Client: The target is a GNAT superfamily N-acetyltransferase from Nonomuraea.

Target sequence: MSWMSAEQAAAWHAVVAASIGHDLPGESAPTPEQVHARLTTAAPDGRRLFWLAAEDDGAVVGVAGLRLFTEQGRDHLAELELHVHPDRRRRGVGSHLLTTAIFAVQVERRRGLLTSAVADGPGDAFCAARGFLRHLTLSHVLLDLAGADDSAADASHPGYERIAEIESVNAEDDARVLAVNRRLGFLPYRRTHEYRLDVTP

Starting nanobody sequence: QVQLVESGGGLVQAGGSLRLSCAASGSISSDNQMGWYRQAPGKQRELVATIASTGITNYADSVKGRFTISRDNAKNTVYLQMNSLKPEDTAVYYCRHASLEGGSLDDYWGQGTQVTVSS

Backbone model:
Amino acid sequence: MSWMSAEQAAAWHAVVAASIGHDLPGESAPTPEQVHARLTTAAPDGRRLFWLAAEDDGAVVGVAGLRLFTEQGRDHLAELELHVHPDRRRRGVGSHLLTTAIFAVQVERRRGLLTSAVADGPGDAFCAARGFLRHLTLSHVLLDLAGADDSAADASHPGYERIAEIESVNAEDDARVLAVNRRLGFLPYRRTHEYRLDVTP
Amino acid sequence: QVQLVESGGGLVQAGGSLRLSCAASGSISSDNQMGWYRQAPGKQRELVATIASTGITNYADSVKGRFTISRDNAKNTVYLQMNSLKPEDTAVYYCRHASLEGGSLDDYWGQGTQVTVSS
Repeated sequence: MSWMSAEQAAAWHAVVAASIGHDLPGESAPTPEQVHARLTTAAPDGRRLFWLAAEDDGAVVGVAGLRLFTEQGRDHLAELELHVHPDRRRRGVGSHLLTTAIFAVQVERRRGLLTSAVADGPGDAFCAARGFLRHLTLSHVLLDLAGADDSAADASHPGYERIAEIESVNAEDDARVLAVNRRLGFLPYRRTHEYRLDVTP
Repeated sequence: QVQLVESGGGLVQAGGSLRLSCAASGSISSDNQMGWYRQAPGKQRELVATIASTGITNYADSVKGRFTISRDNAKNTVYLQMNSLKPEDTAVYYCRHASLEGGSLDDYWGQGTQVTVSS
């Protein structure tokens, strides 16, 4: 298990928020509190390692997280999350973090490094250029409930929450599930690729 | 092929300072990472500090604020300035040179230099 200080979690959040704001306009970034909680809470199915990459002035410009699965059947795998501040891309920050993460994968005796990237985005190009191979494409579909807003008039009830949308994430080649989602009014809004890099010990 | 020559290790009292150097020679790619890892007896080798050819750095939490990594690209040499040394810093320190080409990690290690911090 790995812990971060509040200052480190804030630096991580700043990079992630900048990246989401740049790459996915209109999508809400997680709050600093959500990021801090995720980074400081024990993973239920593994251990986590974190790295922050900084410029000479100490500014954090890239972040990487590695999840080391411990569940039987998955304990040969690790999962990478990697973000580079959009104003600092194409300057070797991502490759620096990936090089560091791959060594940790080898030390932990993992043979596969997993990651995901939004299709046609900078992460997709990064993975392809670094020898990651796609093994799955996911369709993210959304049901917008805006015309079904129901509870603002009764906000005094405990536990009442307004739900504006419902998301489902499915393999792009699962025709049955996608057909059901279309009949229910879900519309596709994003594709992500799941990538794997084989790592020689 | 890359060859690494480390120097600067030794015995020092707690609170003291040491400076490690590592000179790289051979087929040095322009896009590489150099750095220092350490291994205490009975423990796994751990990252201390890394620096990209572009100057981007990463530090282990336990050394941040006490250790400073730097490099001289013209000499292909990386330095680790270690201040405020603690007995817990006692380990063999290894220099690493790494590059990533098409998903394949190409890395080299020095023989290691002993750092011993006495209380």

Consultant: Every structure here, and every verdict on whether a change helps, harms or preserves binding, is computed rather than measured.

Client: What happens with Gln33Ala in the binder's CDR1?

Consultant: Gln33 lies against a target helix, hydrogen bonding to Thr100 and to both the side chain and backbone of His96, while packing against His96 and Thr99. The substitution is predicted to be severely damaging. No reliable bound arrangement emerges, probably because alanine's methyl group has neither the reach nor the polar atoms to replace those bonds.

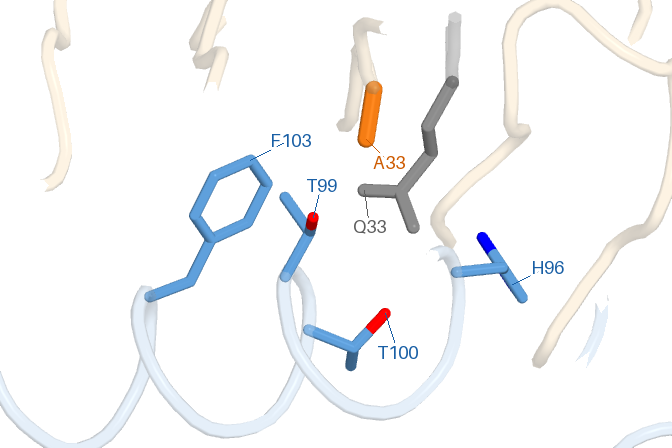
Gln33Ala is shown with the old side chain in gray, the new one in orange, and target His96, Thr99, Thr100 and Phe103 in blue. These views use one predicted model apiece and draw its polar contacts as dashes; the text follows the consensus of the predictions, so the two can differ.

Client: How about Thr54Gly in CDR2?

Consultant: Thr54 only grazes Arg91 in a target loop. The variant underperforms the starting design in silico by a wide margin and cannot be placed confidently on the target. So faint a contact does not explain that, though threonine may help shape the binder's loop.

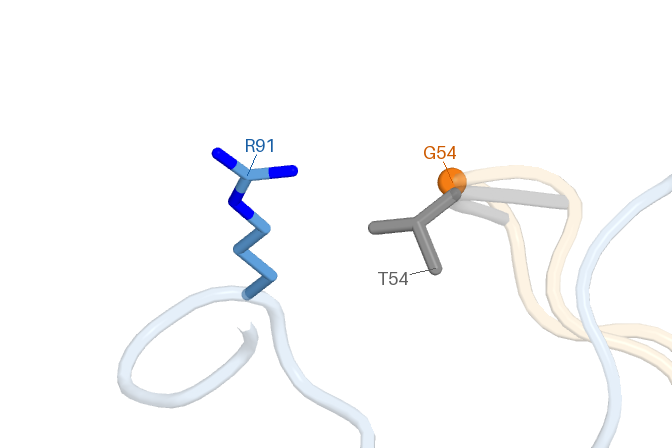
Thr54Gly is shown beside target Arg91.

Client: What does Gly103Tyr do in CDR3?

Consultant: The binder's Gly103 makes a backbone-to-backbone hydrogen bond with target Arg130. Tyrosine is predicted to be highly damaging, and the binding mode becomes uncertain. Two backbones approaching this closely may leave little room for a side chain.

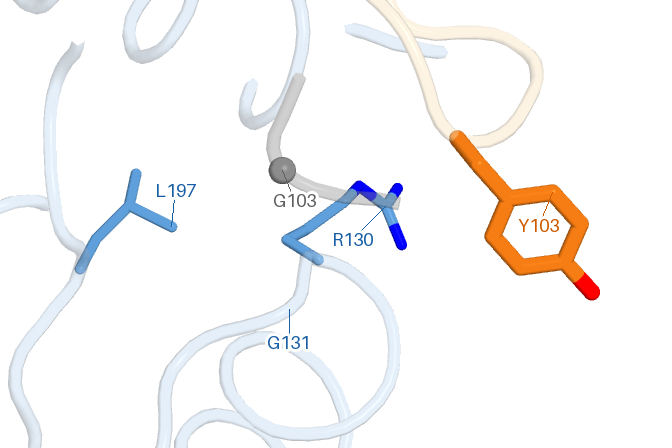
Gly103Tyr is overlaid on the earlier design's pose, with target Arg130, Gly131 and Leu197.

Client: And Gly103Ile at the same position?

Consultant: This replaces the same glycine bonded to target Arg130. It underperforms in silico, though less severely than tyrosine, again without a dependable model of the complex. Crowding may contribute, or the loop may need backbone angles that glycine adopts most easily.

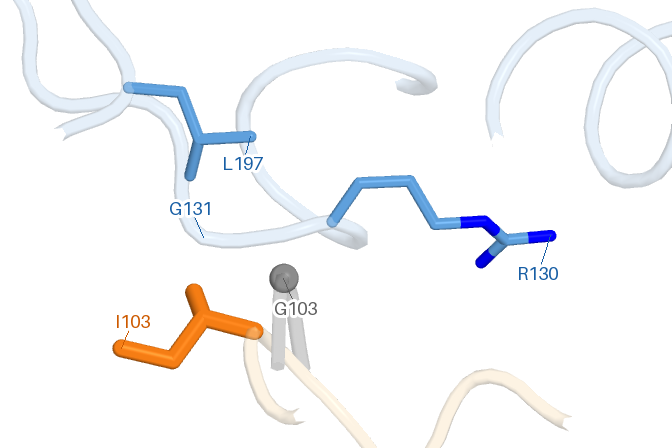
Gly103Ile appears with target Arg130, Gly131 and Leu197.

Client: What about its CDR3 neighbor, with Gly102Arg?

Consultant: Gly102 lightly brushes target Ala129, Arg130 and Gly131. Arginine here is predicted to be very damaging, leaving the binder's placement unresolved. A long side chain plausibly fits poorly where the loop skims the target.

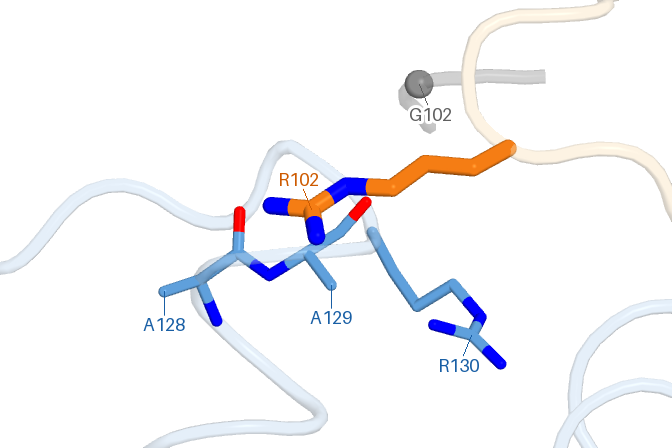
Gly102Arg is superimposed on the earlier pose, near target Ala128, Ala129 and Arg130.

Client: How does the binder fare with Gly103Asp?

Consultant: The original contact is again glycine's backbone bond to target Arg130. In silico, aspartate underperforms badly and gives no trustworthy complex. With aromatic, aliphatic and acidic replacements all losing ground, the likely requirement is glycine's small size or conformational freedom.

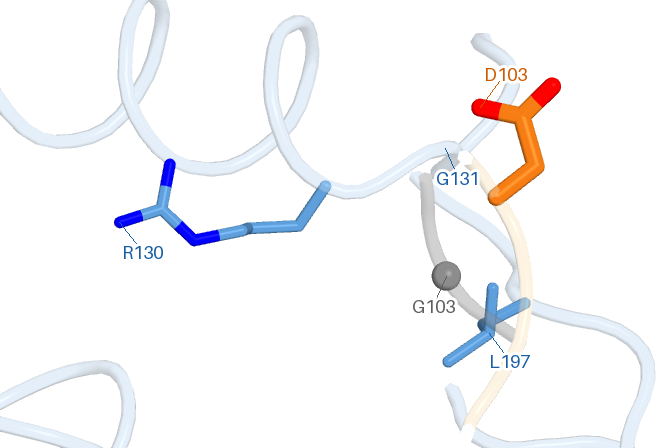
Gly103Asp is laid over the earlier pose, with target Arg130, Gly131 and Leu197.

Client: Suppose Thr54Gln and Ile56Met are combined in CDR2?

Consultant: Thr54 has its glancing contact with target Arg91, while Ile56 nestles against target Ala53, Ala54, Glu55 and Val93. The pair is predicted to be strongly damaging, and its contacts cannot be assigned with confidence. Flexible methionine may fill that patch less well than branched isoleucine, but this trial cannot separate the two substitutions.

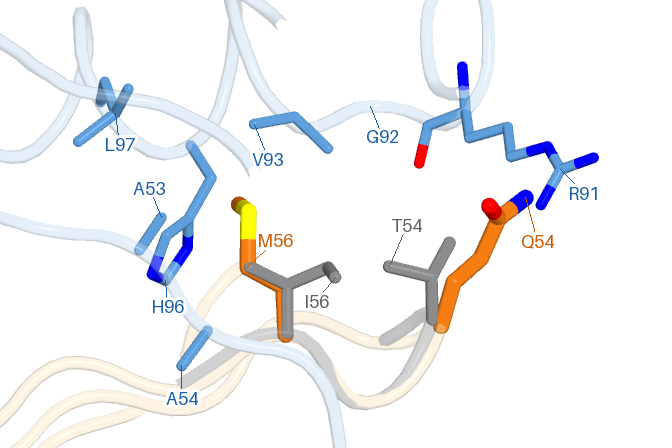
Thr54Gln and Ile56Met are overlaid on the earlier pose, among target residues including Ala53, Ala54, Arg91 and Val93.

Client: What comes of Arg96Glu in CDR3?

Consultant: The binder's Arg96 rests against target Phe103, as do framework residues Tyr37 and Trp109. This variant falls far short, underperforming in silico with no convincing docked structure. Arginine's long chain and flat, positive tip can suit an aromatic ring, and the shorter, negative glutamate is probably a poor substitute.

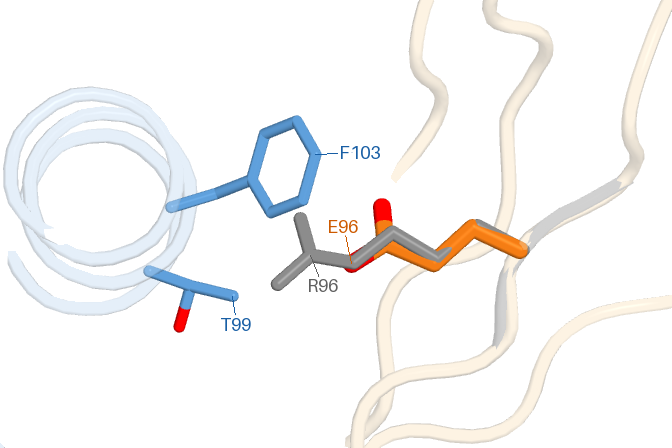
Arg96Glu is placed on the earlier pose beside target Thr99 and Phe103.

Client: Back in CDR2, what is the effect of Thr54Glu?

Consultant: Threonine here makes only marginal contact with target Arg91. Glutamate is predicted to be damaging, although less so than glycine. The complex is too uncertain to show whether the opposite charges meet. A role for threonine's compact, branched shape remains a reasonable guess.

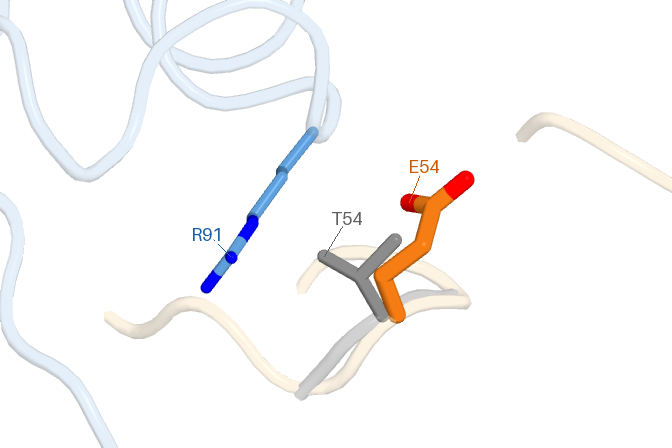
Thr54Glu is drawn next to target Arg91.

Client: How do Ala52Leu in CDR2 and Gly102Met in CDR3 do together?

Consultant: Ala52 sits against target His96, and Gly102 skims target Ala129, Arg130 and Gly131. Together they underperform heavily in silico, with no well-defined binding mode. Both add bulk where space may be limited, so either or both could be responsible.

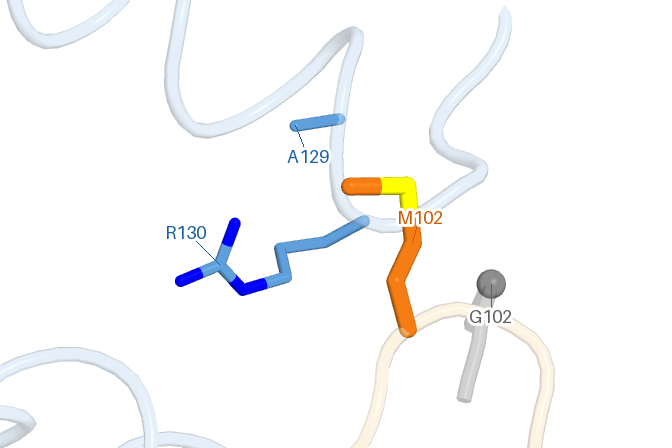
Gly102Met is superimposed on the earlier pose, with target Ala129 and Arg130.

Client: What if the binder carries Arg96Trp?

Consultant: That replaces the arginine lying against target Phe103. The change is predicted to be severely damaging, and no reliable placement results. Tryptophan can stack with phenylalanine in principle, but its rigid rings may not fit a space that suits flexible, charged arginine.

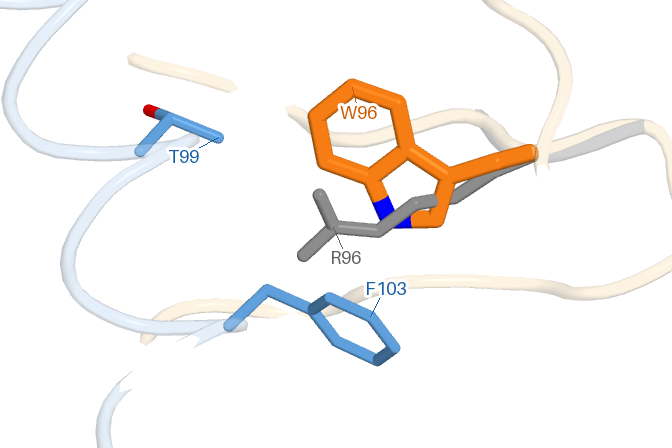
Arg96Trp is overlaid on the earlier pose near target Thr99 and Phe103.

Client: And Ala52Gly in CDR2?

Consultant: Ala52 packs against target His96. Glycine outperforms it in silico, making this variant the best design so far. The Gly52 backbone now hydrogen bonds to His96, and the binder's Ile56 gains packing against that same histidine. Removing the methyl group seems to let the ring approach the binder's main chain.

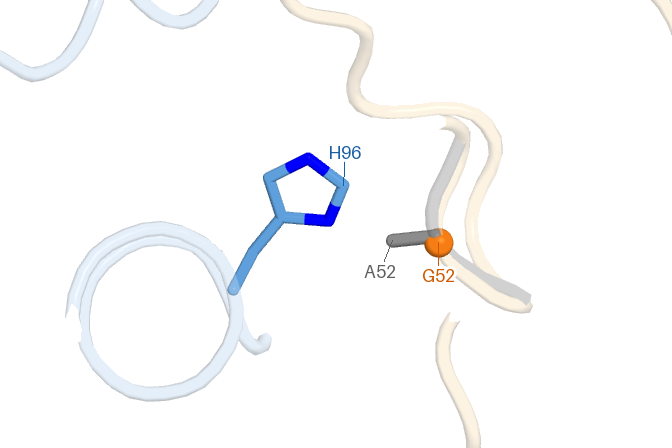
Ala52Gly is shown with target His96.

Client: With Gly52 carried forward, what does Arg96Met do?

Consultant: The arginine being replaced still leans on target Phe103. Against the best design so far, methionine is predicted to be highly damaging, and the bound structure is unclear. Since glutamate, tryptophan and methionine all fare poorly, arginine's positive charge or its particular shape probably matters more than hydrophobic bulk.

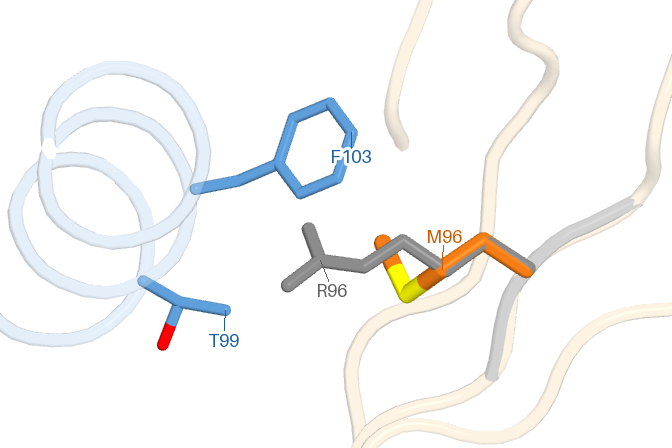
Arg96Met is laid onto the earlier pose, with target Thr99 and Phe103.

Client: What about Gly55Asn in CDR2 with Asp107Ala in CDR3?

Consultant: Gly55 just brushes target Ala54 and Asp56, and Asp107 scarcely reaches target Phe103. The combination is predicted to be advantageous, so both substitutions join Gly52 in the best design so far. Asn55 keeps the same faint contacts, while Ala107 has no consistent partner on the target. The contacts do not explain the gain, and neither substitution can be credited alone.

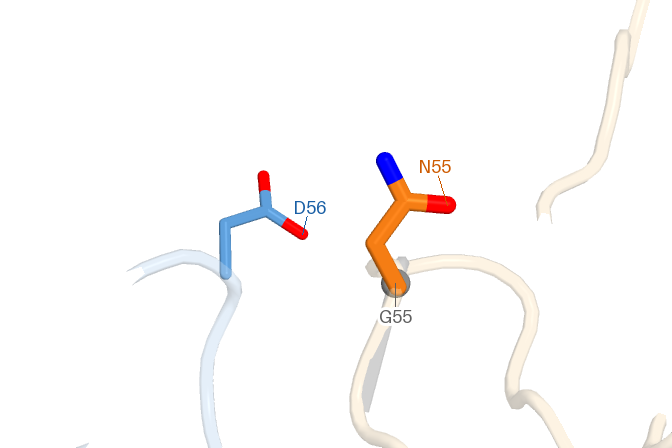
Gly55Asn appears beside target Asp56.

Client: How does that design respond to Gln33Ala plus Gly52Phe?

Consultant: Gln33 hydrogen bonds to target His96 and Thr100 and packs against His96 and Thr99, while the Gly52 backbone also bonds to His96. The variant greatly underperforms in silico. Ala33 retains only packing with His96, and Phe52 lies against target Gly92 and His96. The binder's Ile56 loses His96, although its Leu100 gains contact with target Arg130. The added packing apparently cannot repay the lost hydrogen bonds.

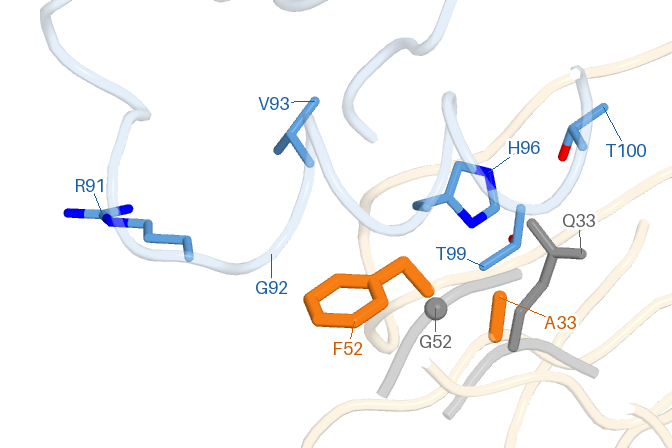
Gln33Ala and Gly52Phe are shown among target residues including Gly92, His96, Thr99 and Thr100.

Client: And Gly52Phe paired with Glu101Arg in CDR3?

Consultant: Gly52 has its backbone bond to target His96, whereas Glu101 makes no lasting target contact. This pair is predicted to be very damaging. Phe52 presses against target Gly92, Ser95 and His96, and Arg101 finds no steady partner. The binder's Thr54 gains packing with target Arg91, but both position 52 and the binder's Thr50 lose their hydrogen bonds to His96. Disturbance around that histidine is a likely contributor.

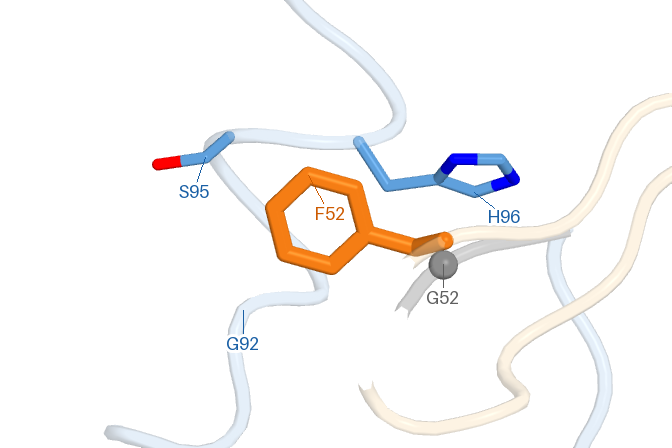
Gly52Phe is drawn with target Gly92, Ser95 and His96.

Client: What does Gly52Phe do by itself?

Consultant: Only the glycine bonded to target His96 changes. The variant underperforms in silico, but by less than either pairing. Phe52 again contacts target Gly92, Ser95 and His96, and the bonds from binder positions 50 and 52 to His96 disappear. The binder's Asn58 also loses packing with target Leu52, while its Ile56 gains packing with target Ala54 and a backbone bond to His96.

The ring alone thus seems enough to upset the arrangement around the histidine. Gln33Ala and Glu101Arg each appear to add a further cost, which for Glu101Arg has no direct contact to explain it.

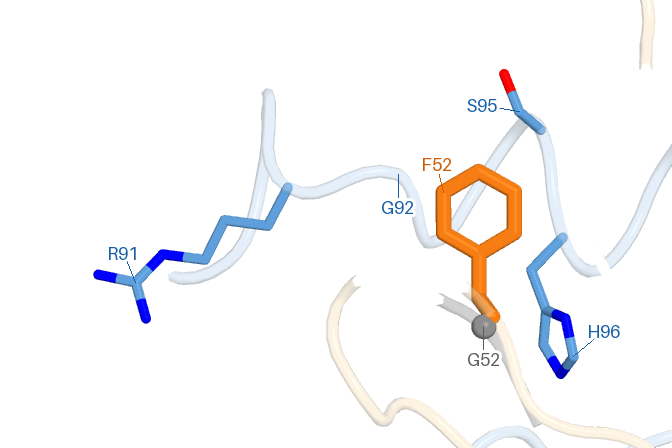
Gly52Phe appears with target Arg91, Gly92, Ser95 and His96.

Client: What happens with Asn58Val in CDR2?

Consultant: Asn58 lies along a target strand, packing against Trp51 and Leu52 and hydrogen bonding to the Leu52 backbone. The valine variant outperforms the best design so far in silico and is kept. Val58 gives up that bond and packs against target Trp51 and Ala53, while framework Arg45 gains contact with target Phe103. A compact hydrophobic side chain probably suits this nonpolar patch better than an amide does.

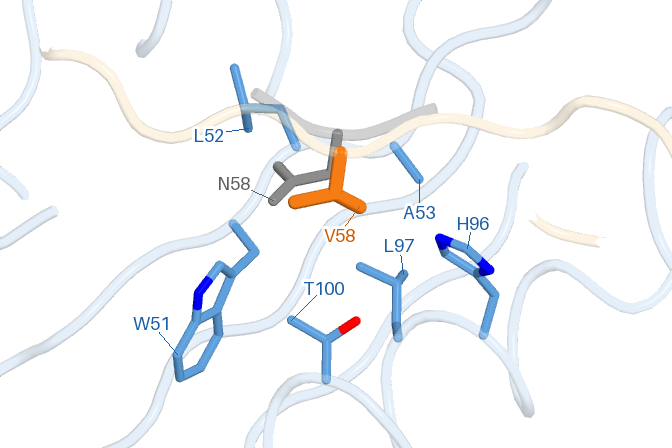
Asn58Val is shown among target residues including Trp51, Leu52 and Ala53.

Client: Which design is best overall?

Consultant: It is the one carrying Ala52Gly, Gly55Asn, Asn58Val and Asp107Ala. It far outperforms the starting nanobody in silico, and its interface is predicted with confidence.

Final sequence: QVQLVESGGGLVQAGGSLRLSCAASGSISSDNQMGWYRQAPGKQRELVATIGSTNITVYADSVKGRFTISRDNAKNTVYLQMNSLKPEDTAVYYCRHASLEGGSLDAYWGQGTQVTVSS

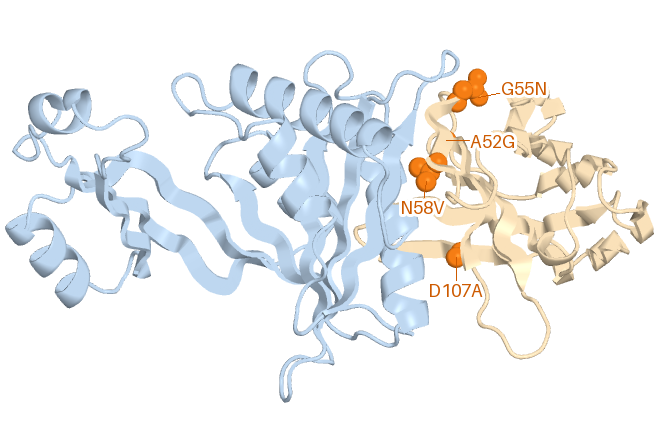
The whole final complex is shown with the target in pale blue, the binder in pale orange, and side chains that differ from the start as orange spheres.

Client: So what does this target want from a binder?

Consultant: The predictions favor a close, polar fit around target His96, with hydrogen bonds from the binder's Gln33, Thr50 and Gly52 backbone. Beside it, they favor branched hydrophobic residues at binder positions 56 and 58, covering target Trp51, Ala53 and Val93, while the binder's Thr57 pairs backbones with target Ala54.

Target Phe103 is the other modelled hub, surrounded by the binder's Tyr37, Arg45, Arg96 and Trp109. Nearby, the binder's Leu100 and Leu105 supply hydrophobic contacts to target Leu98 and Ile102.

In the binder, the predictions also favor keeping Thr54, which bonds to the target's Arg91 backbone in the final model, and retaining Asn55 and Ala107, which are supported only as a pair. They argue against shortening Gln33, replacing Arg96, or putting bulky side chains in place of the glycines at 52, 102 and 103.